Substitutions in an antibody Fv against an ArsR family regulator

The target was an ArsR family transcriptional regulator from Pseudomonadota.

Target sequence: MDTEDTIAVLSAIAQPTRLAAFRLLARAEPRGISAGDLARRLDVPQNTLSSHLAVLAQAGLVRGERRSRSIIYRPDLSGVREAVLFLLADCCDGRPEICAPVRDTLSRLCQPDEEACCK

Starting Fv, numbered sequentially along each chain: VH: EVQLVQSGAEVKKPGSSVKVSCKASGGTSSNYEISWVRQAPGQGLEWMGGIIIIRGTPNYAQKFQGRVTITADESTSTAYMELSSLRSEDTAVYYCARDDLDEDDVGRYFESWGQGTLVTVSS VL: NFMLTQPHSVSESPGKTVTISCTRSSGSIESQYVYWYQQRPGSAPTTVIYRDDERPSGVPDRFSGSIDSSSNSASLTISGLKTEDEADYYCQSDDVYINRAVFGGGTKLTVL

Co-folded model of the target and the binder:
């Protein structure tokens, strides 16, 4: 992941509706959520949600899967993981006082690659 | 049938910490959240935070951010809530409550509640 | 952030009907389900209304829930009041933008 890819991921999440959508999808894994249900829960018009999902999808943060007559959305957590690793790559080398807060946060969160992250 | 069993009552001095446990048993799903909800004497229910057991990521109400630590041990199906820098205002019954994430509704619904743990903070 | 506002107390005679309101301060009451809990003194809460208007198994059919979009509120209605219905009642919903459960302030029901 390069600088432009990292900026795209961070920019896609830096909006209240998109952040809430992403977190709802993460909470619903592996079941996913339909576009209609997302729009209702976020209390936004379906056209507005479609625009937000397009931004998230372009950043590689969500995928749509056709199931029956619906499209079900699921998050792609690898993009967030890679963006965090990009930030860490420059900060952690020889500067543990900078990395420790981020490492502490990551140890309280499950990593996208299924490593045990809870203590 | 799901059961939530909490650790026993505690008496604490101001400035100390308390750690309350909540052991889940029964049920068929491992995909659930344990929330902590407190109730001061004569007061209403106040959500403190929660943790999805198999994911280990806590979420906290802003009022308690920095004082509360919620953890889980998936192997024992046990959640823990630790509240630090105790004050007399923290005297309350602390409940754990379970929300099953395999339901269609991704919002919180507390289907099962623990029996409550009285924490008394006094000098 | 939104709040759920309930009356502090309500009272009614046995055999009568009471309605407890739960008004959402911002955003639509319809965007999230509303749940109702009964709490008797010294006991943990138990569910009386699930997903706006459904009753869990074991809850009498004299308990009902409803949503009024025009007043942005949920209601718990208890008909045929019995003395054992004397309890505190809480509505609860979820704030998805801040990922938090929200409880109403609670209503003390007195059966006179």
């Amino acid at each position: 992941m390069d600088t432009e890819d990292t900026i795209a991921v961070l920019s896609a999440i830096a909006q209240p509706t998109r952040l809430a959508a992403f977190r709802l999808l993460a909470r619903a894994e592996p079941r996913g959520i339909s576009a209609g249900d997302l729009a209702r829960r976020l209390d936004v018009p379906q056209n507005t949600l479609s625009s937000h999902l397009a931004v998230l999808a372009q950043a590689g943060l969500v995928r749509g899967e056709r199931r029956s007559r619906s499209i079900i959305y699921r998050p792609d957590l690898s993009g967030v993981r890679e963006a965090v690793l990009f930030l860490l790559a420059d900060c952690c080398d020889g500067r543990p006082e900078i990395c420790a807060p981020v490492r502490d946060t990551l140890s309280r969160l499950c990593q996208p690659d299924e490593e045990a992250c809870c203590k | 049938e799901v059961q939530l069993v909490q650790s026993g009552a505690e008496v604490k001095k101001p400035g100390s910490s308390v750690k309350v446990s909540c052991k889940a048993s029964g049920g068929t799903s491992s995909n659930y959240e344990i929330s902590w909800v407190r109730q001061a004497p004569g007061q209403g229910l106040e959500w403190m935070g929660g943790i999805i057991i198999i994911r280990g990521t806590p979420n906290y109400a802003q009022k308690f951010q920095g004082r509360v630590t919620i953890t889980a041990d998936e192997s024992t199906s046990t959640a823990y809530m630790e509240l630090s820098s105790l004050r007399s205002e923290d005297t309350a019954v602390y409940y754990c409550a379970r929300d099953d994430l395999d339901e269609d509704d991704v919002g919180r619904y507390f289907e099962s509640w623990g029996q409550g743990t009285l924490v008394t903070v006094s000098s | 952030n939104f709040m759920l506002t309930q009356p502090h107390s309500v009272s009614e005679s046995p055999g009568k009907t009471v309605t407890i309101s739960c008004t959402r301060s911002s955003g639509s009451i319809e965007s999230q389900y509303v749940y109702w809990y009964q709490q008797r003194p010294g006991s943990a809460p138990t569910t009386v209304i699930y997903r706006d208007d459904e009753r869990p198994s074991g809850v009498p059919d004299r308990f009902s829930g409803s949503i009024d979009s025009s007043s942005n509120s949920a209601s718990l209605t208890i008909s045929g009041l019995k003395t054992e219905d004397e309890a505190d009642y809480y509505c609860q919903s979820d704030d998805v933008y801040i990922n938090r459960a929200v409880f109403g302030g609670g209503t003390k029901l007195t059966v006179l």

None of these binders was made or assayed, so every structure and binding effect described here is a prediction.

Round 1 put alanine in place of heavy Glu33, aspartate in place of heavy Leu101, lysine in place of heavy Arg108 and threonine in place of light Ser28. Predicted binding was reduced relative to the starting design, which remained the reference, the design to build on and compare against. Heavy Glu33 in CDR-H1 had formed a salt bridge with target Arg27, both CDR-H3 positions had lain near that arginine, and the backbone of light Ser28 had hydrogen-bonded to target Asp43. The variant could not be placed reliably on the target. Alanine cannot form a salt bridge, a plausible cost, but no substitution was isolated.

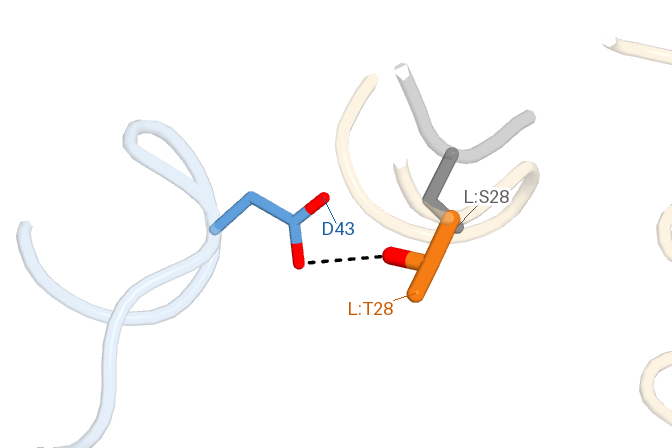
Threonine in place of light Ser28 is shown beside target Asp43, with the old side chain gray, the new one orange and the target blue. In every panel, a dashed line is a polar contact in that particular model; the discussion ignores those that don't recur across predictions.

Round 2 tried isoleucine in place of heavy Arg55, in CDR-H2, and was predicted to weaken binding greatly. The arginine had donated a hydrogen bond to the backbone of target Ala26. Isoleucine is shorter and has no side-chain donor, and no dependable complex emerged with it. This suggested that the position needed a long polar side chain.

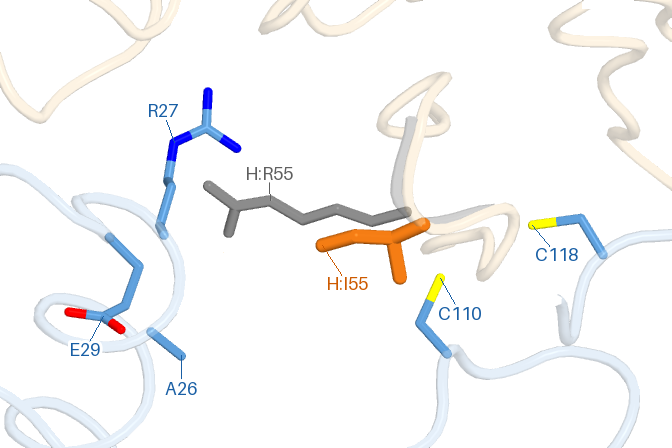
Isoleucine in place of heavy Arg55 is overlaid on the reference pose near target Ala26, Arg27 and Glu29.

Round 3 combined phenylalanine in place of heavy Gly56, tryptophan in place of heavy Asp105, tyrosine in place of heavy Val106 and tyrosine in place of light Ser31. Predicted binding was sharply reduced. Heavy Val106 in CDR-H3 had nestled against target Leu24, Ile33 and Arg41, and light Ser31 against target Asp43. Heavy Asp105 had only grazed target Arg41, while heavy Gly56 had no lasting contact. Four aromatic side chains may have crowded the interface, though the variant's placement was too uncertain to tell.

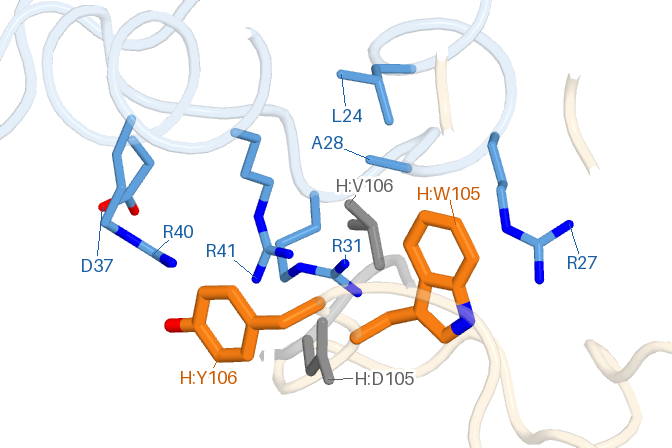
Tyrosine in place of heavy Val106 and tryptophan in place of heavy Asp105 are overlaid on the reference pose near target Leu24, Arg27, Arg40 and Arg41.

In round 4, leucine in place of light Tyr97 was predicted to weaken binding severely. This CDR-L3 tyrosine had rested against target Pro16, Ala20 and Leu42 while hydrogen-bonding to the Leu42 backbone. The variant had no convincing binding orientation. Leucine is hydrophobic but lacks the ring and hydroxyl, so nonpolar character alone was apparently not enough.

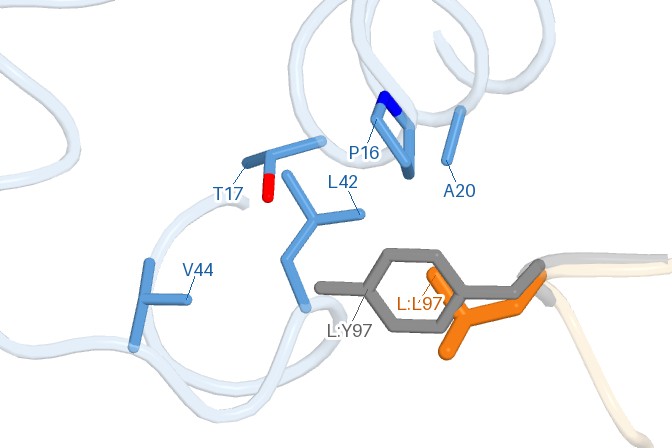
Leucine in place of light Tyr97 is overlaid on the reference pose near target Pro16, Ala20 and Leu42.

Round 5 placed histidine in place of light Ser31, in CDR-L1, and predicted binding was reduced. Serine had lain against target Asp43. Histidine kept that contact, added a hydrogen bond to it and reached target Arg40. Elsewhere, heavy Leu101 settled against target Arg27, but heavy Glu103 lost its backbone hydrogen bond to target Arg31. The larger side chain may have bought local contacts at the expense of the overall fit.

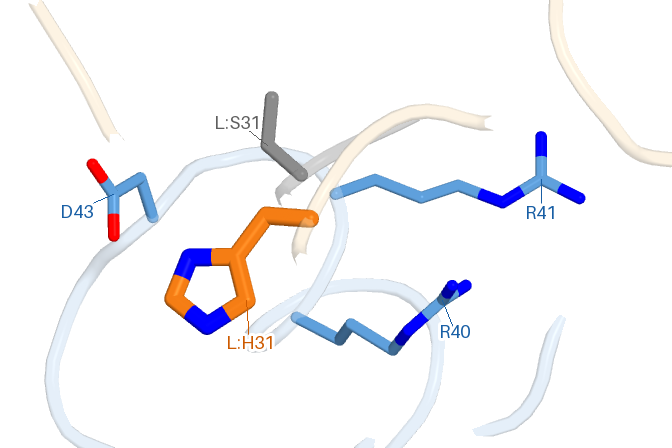
Histidine in place of light Ser31 is shown with target Arg40, Arg41 and Asp43.

With leucine in place of light Ile98 in round 6, predicted binding was improved, and the variant became the reference. Neither residue made a lasting target contact, so contacts did not explain the gain. An effect on the shape of CDR-L3, next to light Tyr97, was one possibility.

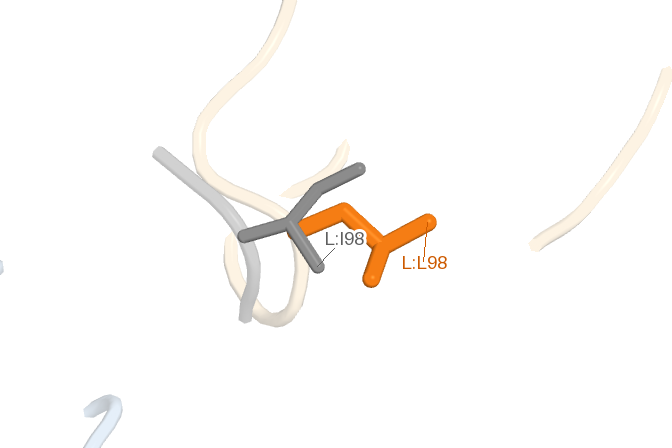
Leucine in place of light Ile98 is shown with no target residue near enough to draw.

Round 7 introduced threonine in place of both heavy Ile54 and heavy Arg55, isoleucine in place of heavy Leu101 and phenylalanine in place of light Ser31. Together they were predicted to weaken binding greatly. In the reference, heavy Arg55 hydrogen-bonded to the backbone of target Ala26, Arg27 and Glu29. Heavy Ile54 brushed target Lys119, heavy Leu101 leaned on target Arg27, and light Ser31 met target Arg40 and Asp43. The new contacts could not be established. Losing the arginine was a likely contributor, given round 2.

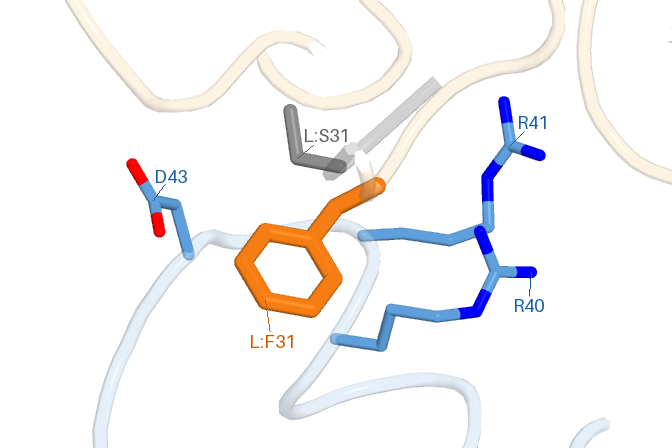
Phenylalanine in place of light Ser31 is overlaid on the reference pose near target Arg40, Arg41 and Asp43.

Round 8 used glycine in place of heavy Asp99, leucine in place of heavy Val106, threonine in place of light Val96 and leucine in place of light Tyr97. Predicted binding was much reduced, and no trustworthy complex resulted. Heavy Asp99 had formed a salt bridge with target Arg27, heavy Val106 had contacted target Arg27 and Arg41, and light Val96 had sat against target Leu24. The tyrosine substitution had already been costly alone, so little could be inferred about the others.

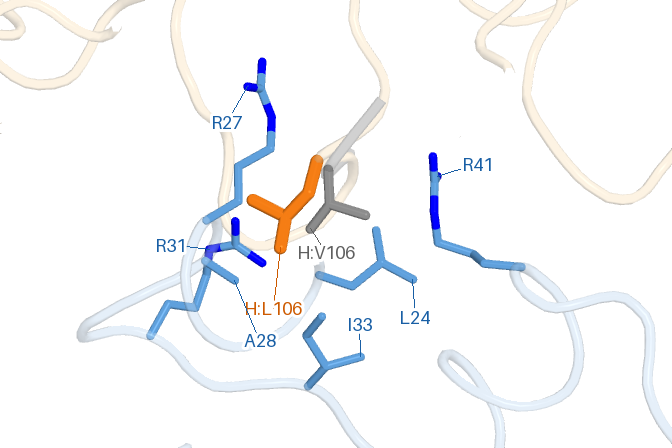
Leucine in place of heavy Val106 is overlaid on the reference pose near target Leu24, Arg27, Ile33 and Arg41.

In round 9, arginine in place of light Gly27 was predicted to strengthen binding and was carried into the reference. The CDR-L1 glycine had scarcely reached target Asp43, whereas arginine lay against it and hydrogen-bonded to the backbone of target Leu42. Light Glu30 gained a backbone hydrogen bond to target Arg40, and light Ser31 shifted its packing from target Asp43 to Arg41. A long, positive side chain plausibly suited this acidic spot and the nearby carbonyl.

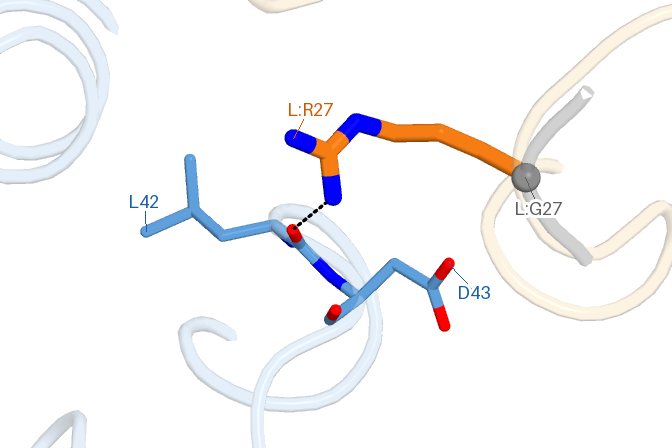
Arginine in place of light Gly27 is shown with target Leu42 and Asp43.

Round 10 brought leucine in place of heavy Ile54, asparagine in place of heavy Asp99, tyrosine in place of heavy Arg108 and asparagine in place of light Gln32. Predicted binding was improved, and all four entered the reference. Heavy Arg108 had held a positive charge close to target Arg27. Tyrosine kept the packing there and offered a hydrogen bond, presumably relieving repulsion. Heavy Asn99 gave up the salt bridge to that arginine, and heavy Leu54 only skimmed target Lys119.

Light Asn32 kept the hydrogen bond to the backbone of target Arg41 and traded packing for a hydrogen bond to its side chain. New salt bridges joined heavy Asp105 to target Arg40 and light Asp94 to target Arg41, while heavy Leu101, light Glu30 and light Ser31 lost contacts. The gain could not be assigned to any one substitution.

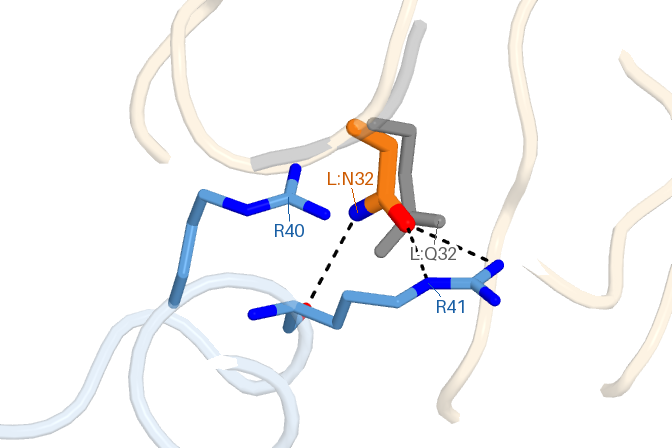
Asparagine in place of light Gln32 is shown with target Arg40 and Arg41.

Round 11 tried aspartate in place of heavy Tyr108, and predicted binding was greatly reduced. The tyrosine's packing and hydrogen bond with target Arg27 disappeared. Aspartate paired with target Arg41 instead, and heavy Asp105 lost its salt bridges to target Arg40 and Arg41. The new acid seemed to compete with an existing one while leaving target Arg27 less well covered.

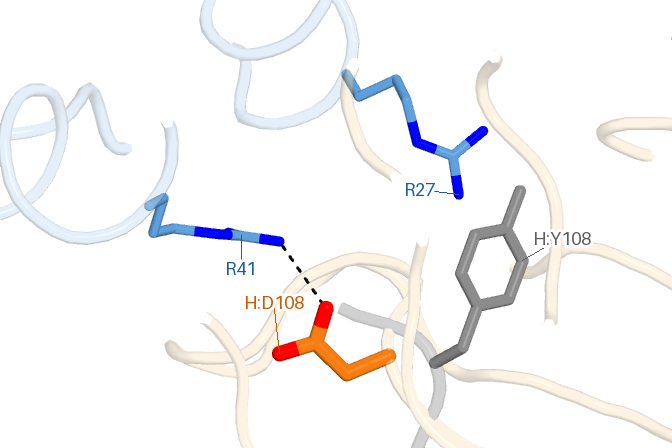
Aspartate in place of heavy Tyr108 is shown with target Arg27 and Arg41.

Glutamate in place of light Asn99, in round 12, was predicted to weaken binding substantially. The CDR-L3 asparagine had made only glancing contact with target Arg23 and Arg27. Glutamate formed a salt bridge with target Arg23, and the heavy Gly107 backbone gained a hydrogen bond to target Arg27. However, heavy Tyr108 lost its hydrogen bond there, and heavy Asp105 lost its bridge to target Arg40 and its packing against Arg41. The new charge pair may have drawn CDR-H3 out of a better arrangement.

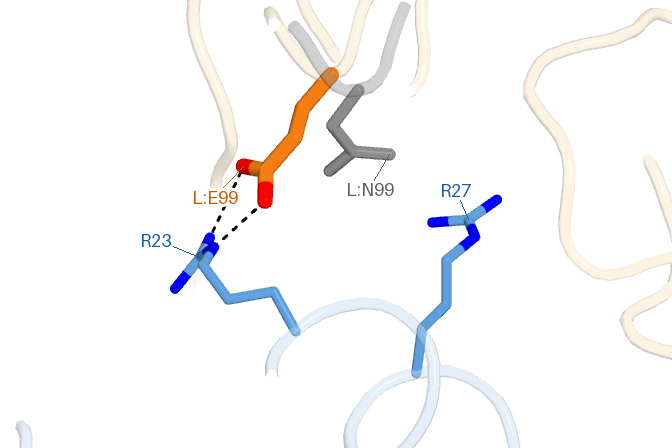
Glutamate in place of light Asn99 is shown with target Arg23 and Arg27.

Round 13 put aspartate in place of heavy Leu101, which reduced predicted binding. Leucine had sat at the fringe of target Arg27 and Arg31. Aspartate made a salt bridge with the latter, and light Asn99 gained a hydrogen bond to the former. Heavy Arg55 and Tyr108, though, lost their hydrogen bonds to target Arg27, which probably outweighed those gains.

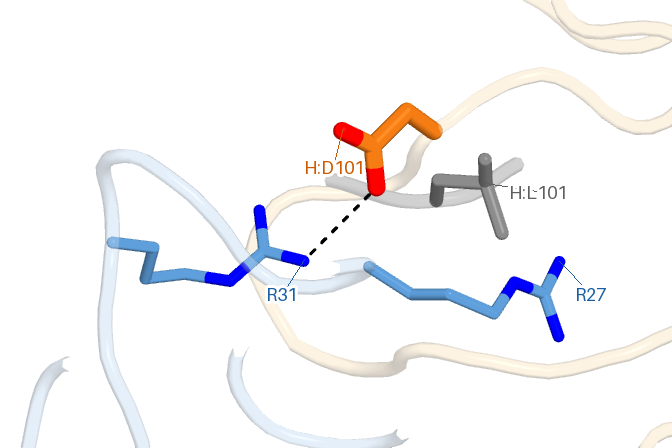
Aspartate in place of heavy Leu101 is shown with target Arg27 and Arg31.

In round 14, isoleucine in place of heavy Leu101 was predicted to weaken binding. Like leucine, it hardly met target Arg27. Heavy Val106 gained a backbone hydrogen bond to that residue, but the salt bridges from heavy Asp105 to target Arg40 and from light Asp94 to target Arg41 were lost. Branching closer to the backbone may have altered the loop's shape.

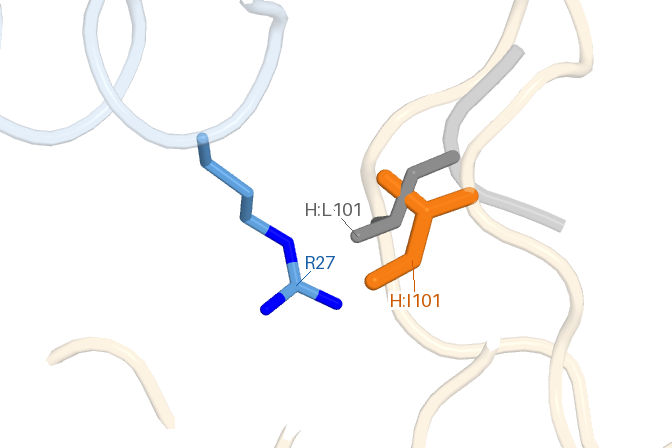
Isoleucine in place of heavy Leu101 is shown with target Arg27.

With valine in place of heavy Leu101 in round 15, predicted binding was reduced. Valine also only brushed target Arg27, but heavy Tyr108 no longer rested against that arginine, nor heavy Asp105 against target Arg41. All three single substitutions here disturbed other residues' contacts, suggesting that leucine helped to position CDR-H3.

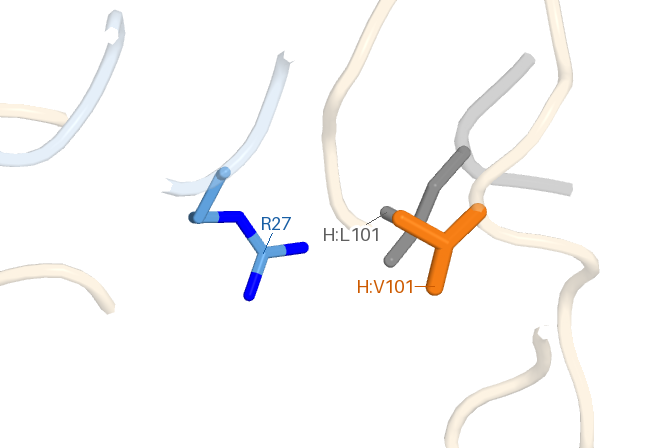
Valine in place of heavy Leu101 is shown with target Arg27.

Round 16 combined leucine in place of heavy Arg55, glutamine in place of heavy Tyr108, threonine in place of light Ser31 and proline in place of light Tyr97. The set was predicted to weaken binding greatly. The two heavy residues had held target Arg27, light Ser31 had met target Arg40 and Asp43, and light Tyr97 had covered the patch around target Leu42. No reliable placement was found. Three of these positions had been sensitive individually, so several losses probably combined.

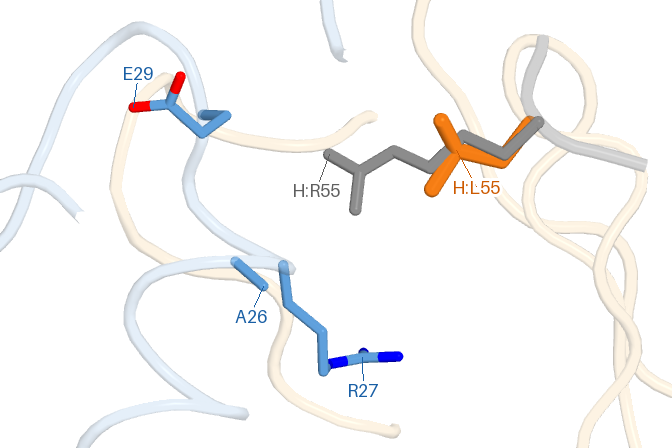
Leucine in place of heavy Arg55 is overlaid on the reference pose near target Ala26, Arg27 and Glu29.

The best design was the reference from round 10, predicted to bind far better than the start and modelled with a confident interface. It carried heavy Leu54, Asn99 and Tyr108 with light Arg27, Asn32 and Leu98.

Final sequence: VH: EVQLVQSGAEVKKPGSSVKVSCKASGGTSSNYEISWVRQAPGQGLEWMGGIIILRGTPNYAQKFQGRVTITADESTSTAYMELSSLRSEDTAVYYCARNDLDEDDVGYYFESWGQGTLVTVSS VL: NFMLTQPHSVSESPGKTVTISCTRSSRSIESNYVYWYQQRPGSAPTTVIYRDDERPSGVPDRFSGSIDSSSNSASLTISGLKTEDEADYYCQSDDVYLNRAVFGGGTKLTVL

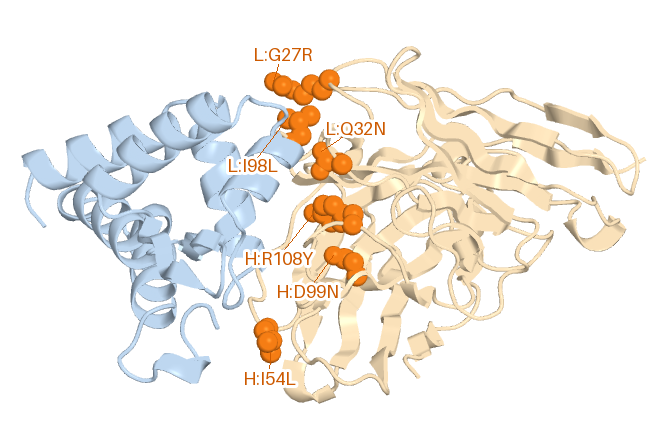
The whole final complex is shown with the target pale blue, the binder pale orange and the side chains that differ from the start as orange spheres.

The predictions favored a binder that met this arginine-rich surface with well-placed acids and neutral hydrogen-bonding groups. Target Arg27 was held by an acid at heavy 33, a tyrosine at heavy 108 and an arginine at heavy 55 that reached the target backbone. Target Arg40 and Arg41 were met by heavy Asp105, with light Asp94 and Asn32 also engaging Arg41. The target's nonpolar patch at Pro16, Ala20 and Leu42 favored tyrosine at light 97, with valines at light 96 and heavy 106 supplying further packing. Near target Asp43, arginine was preferred at light 27 and serine at light 31. Leucine was favored at heavy 101 and light 98 despite little or no direct contact.

The predictions disfavored replacing heavy Arg55 or light Tyr97, adding several bulky aromatics together, and putting beta-branched residues at heavy 101. They also disfavored extra acids at heavy 101, heavy 108 and light 99, each of which gained a salt bridge while disrupting contacts that appeared to matter more.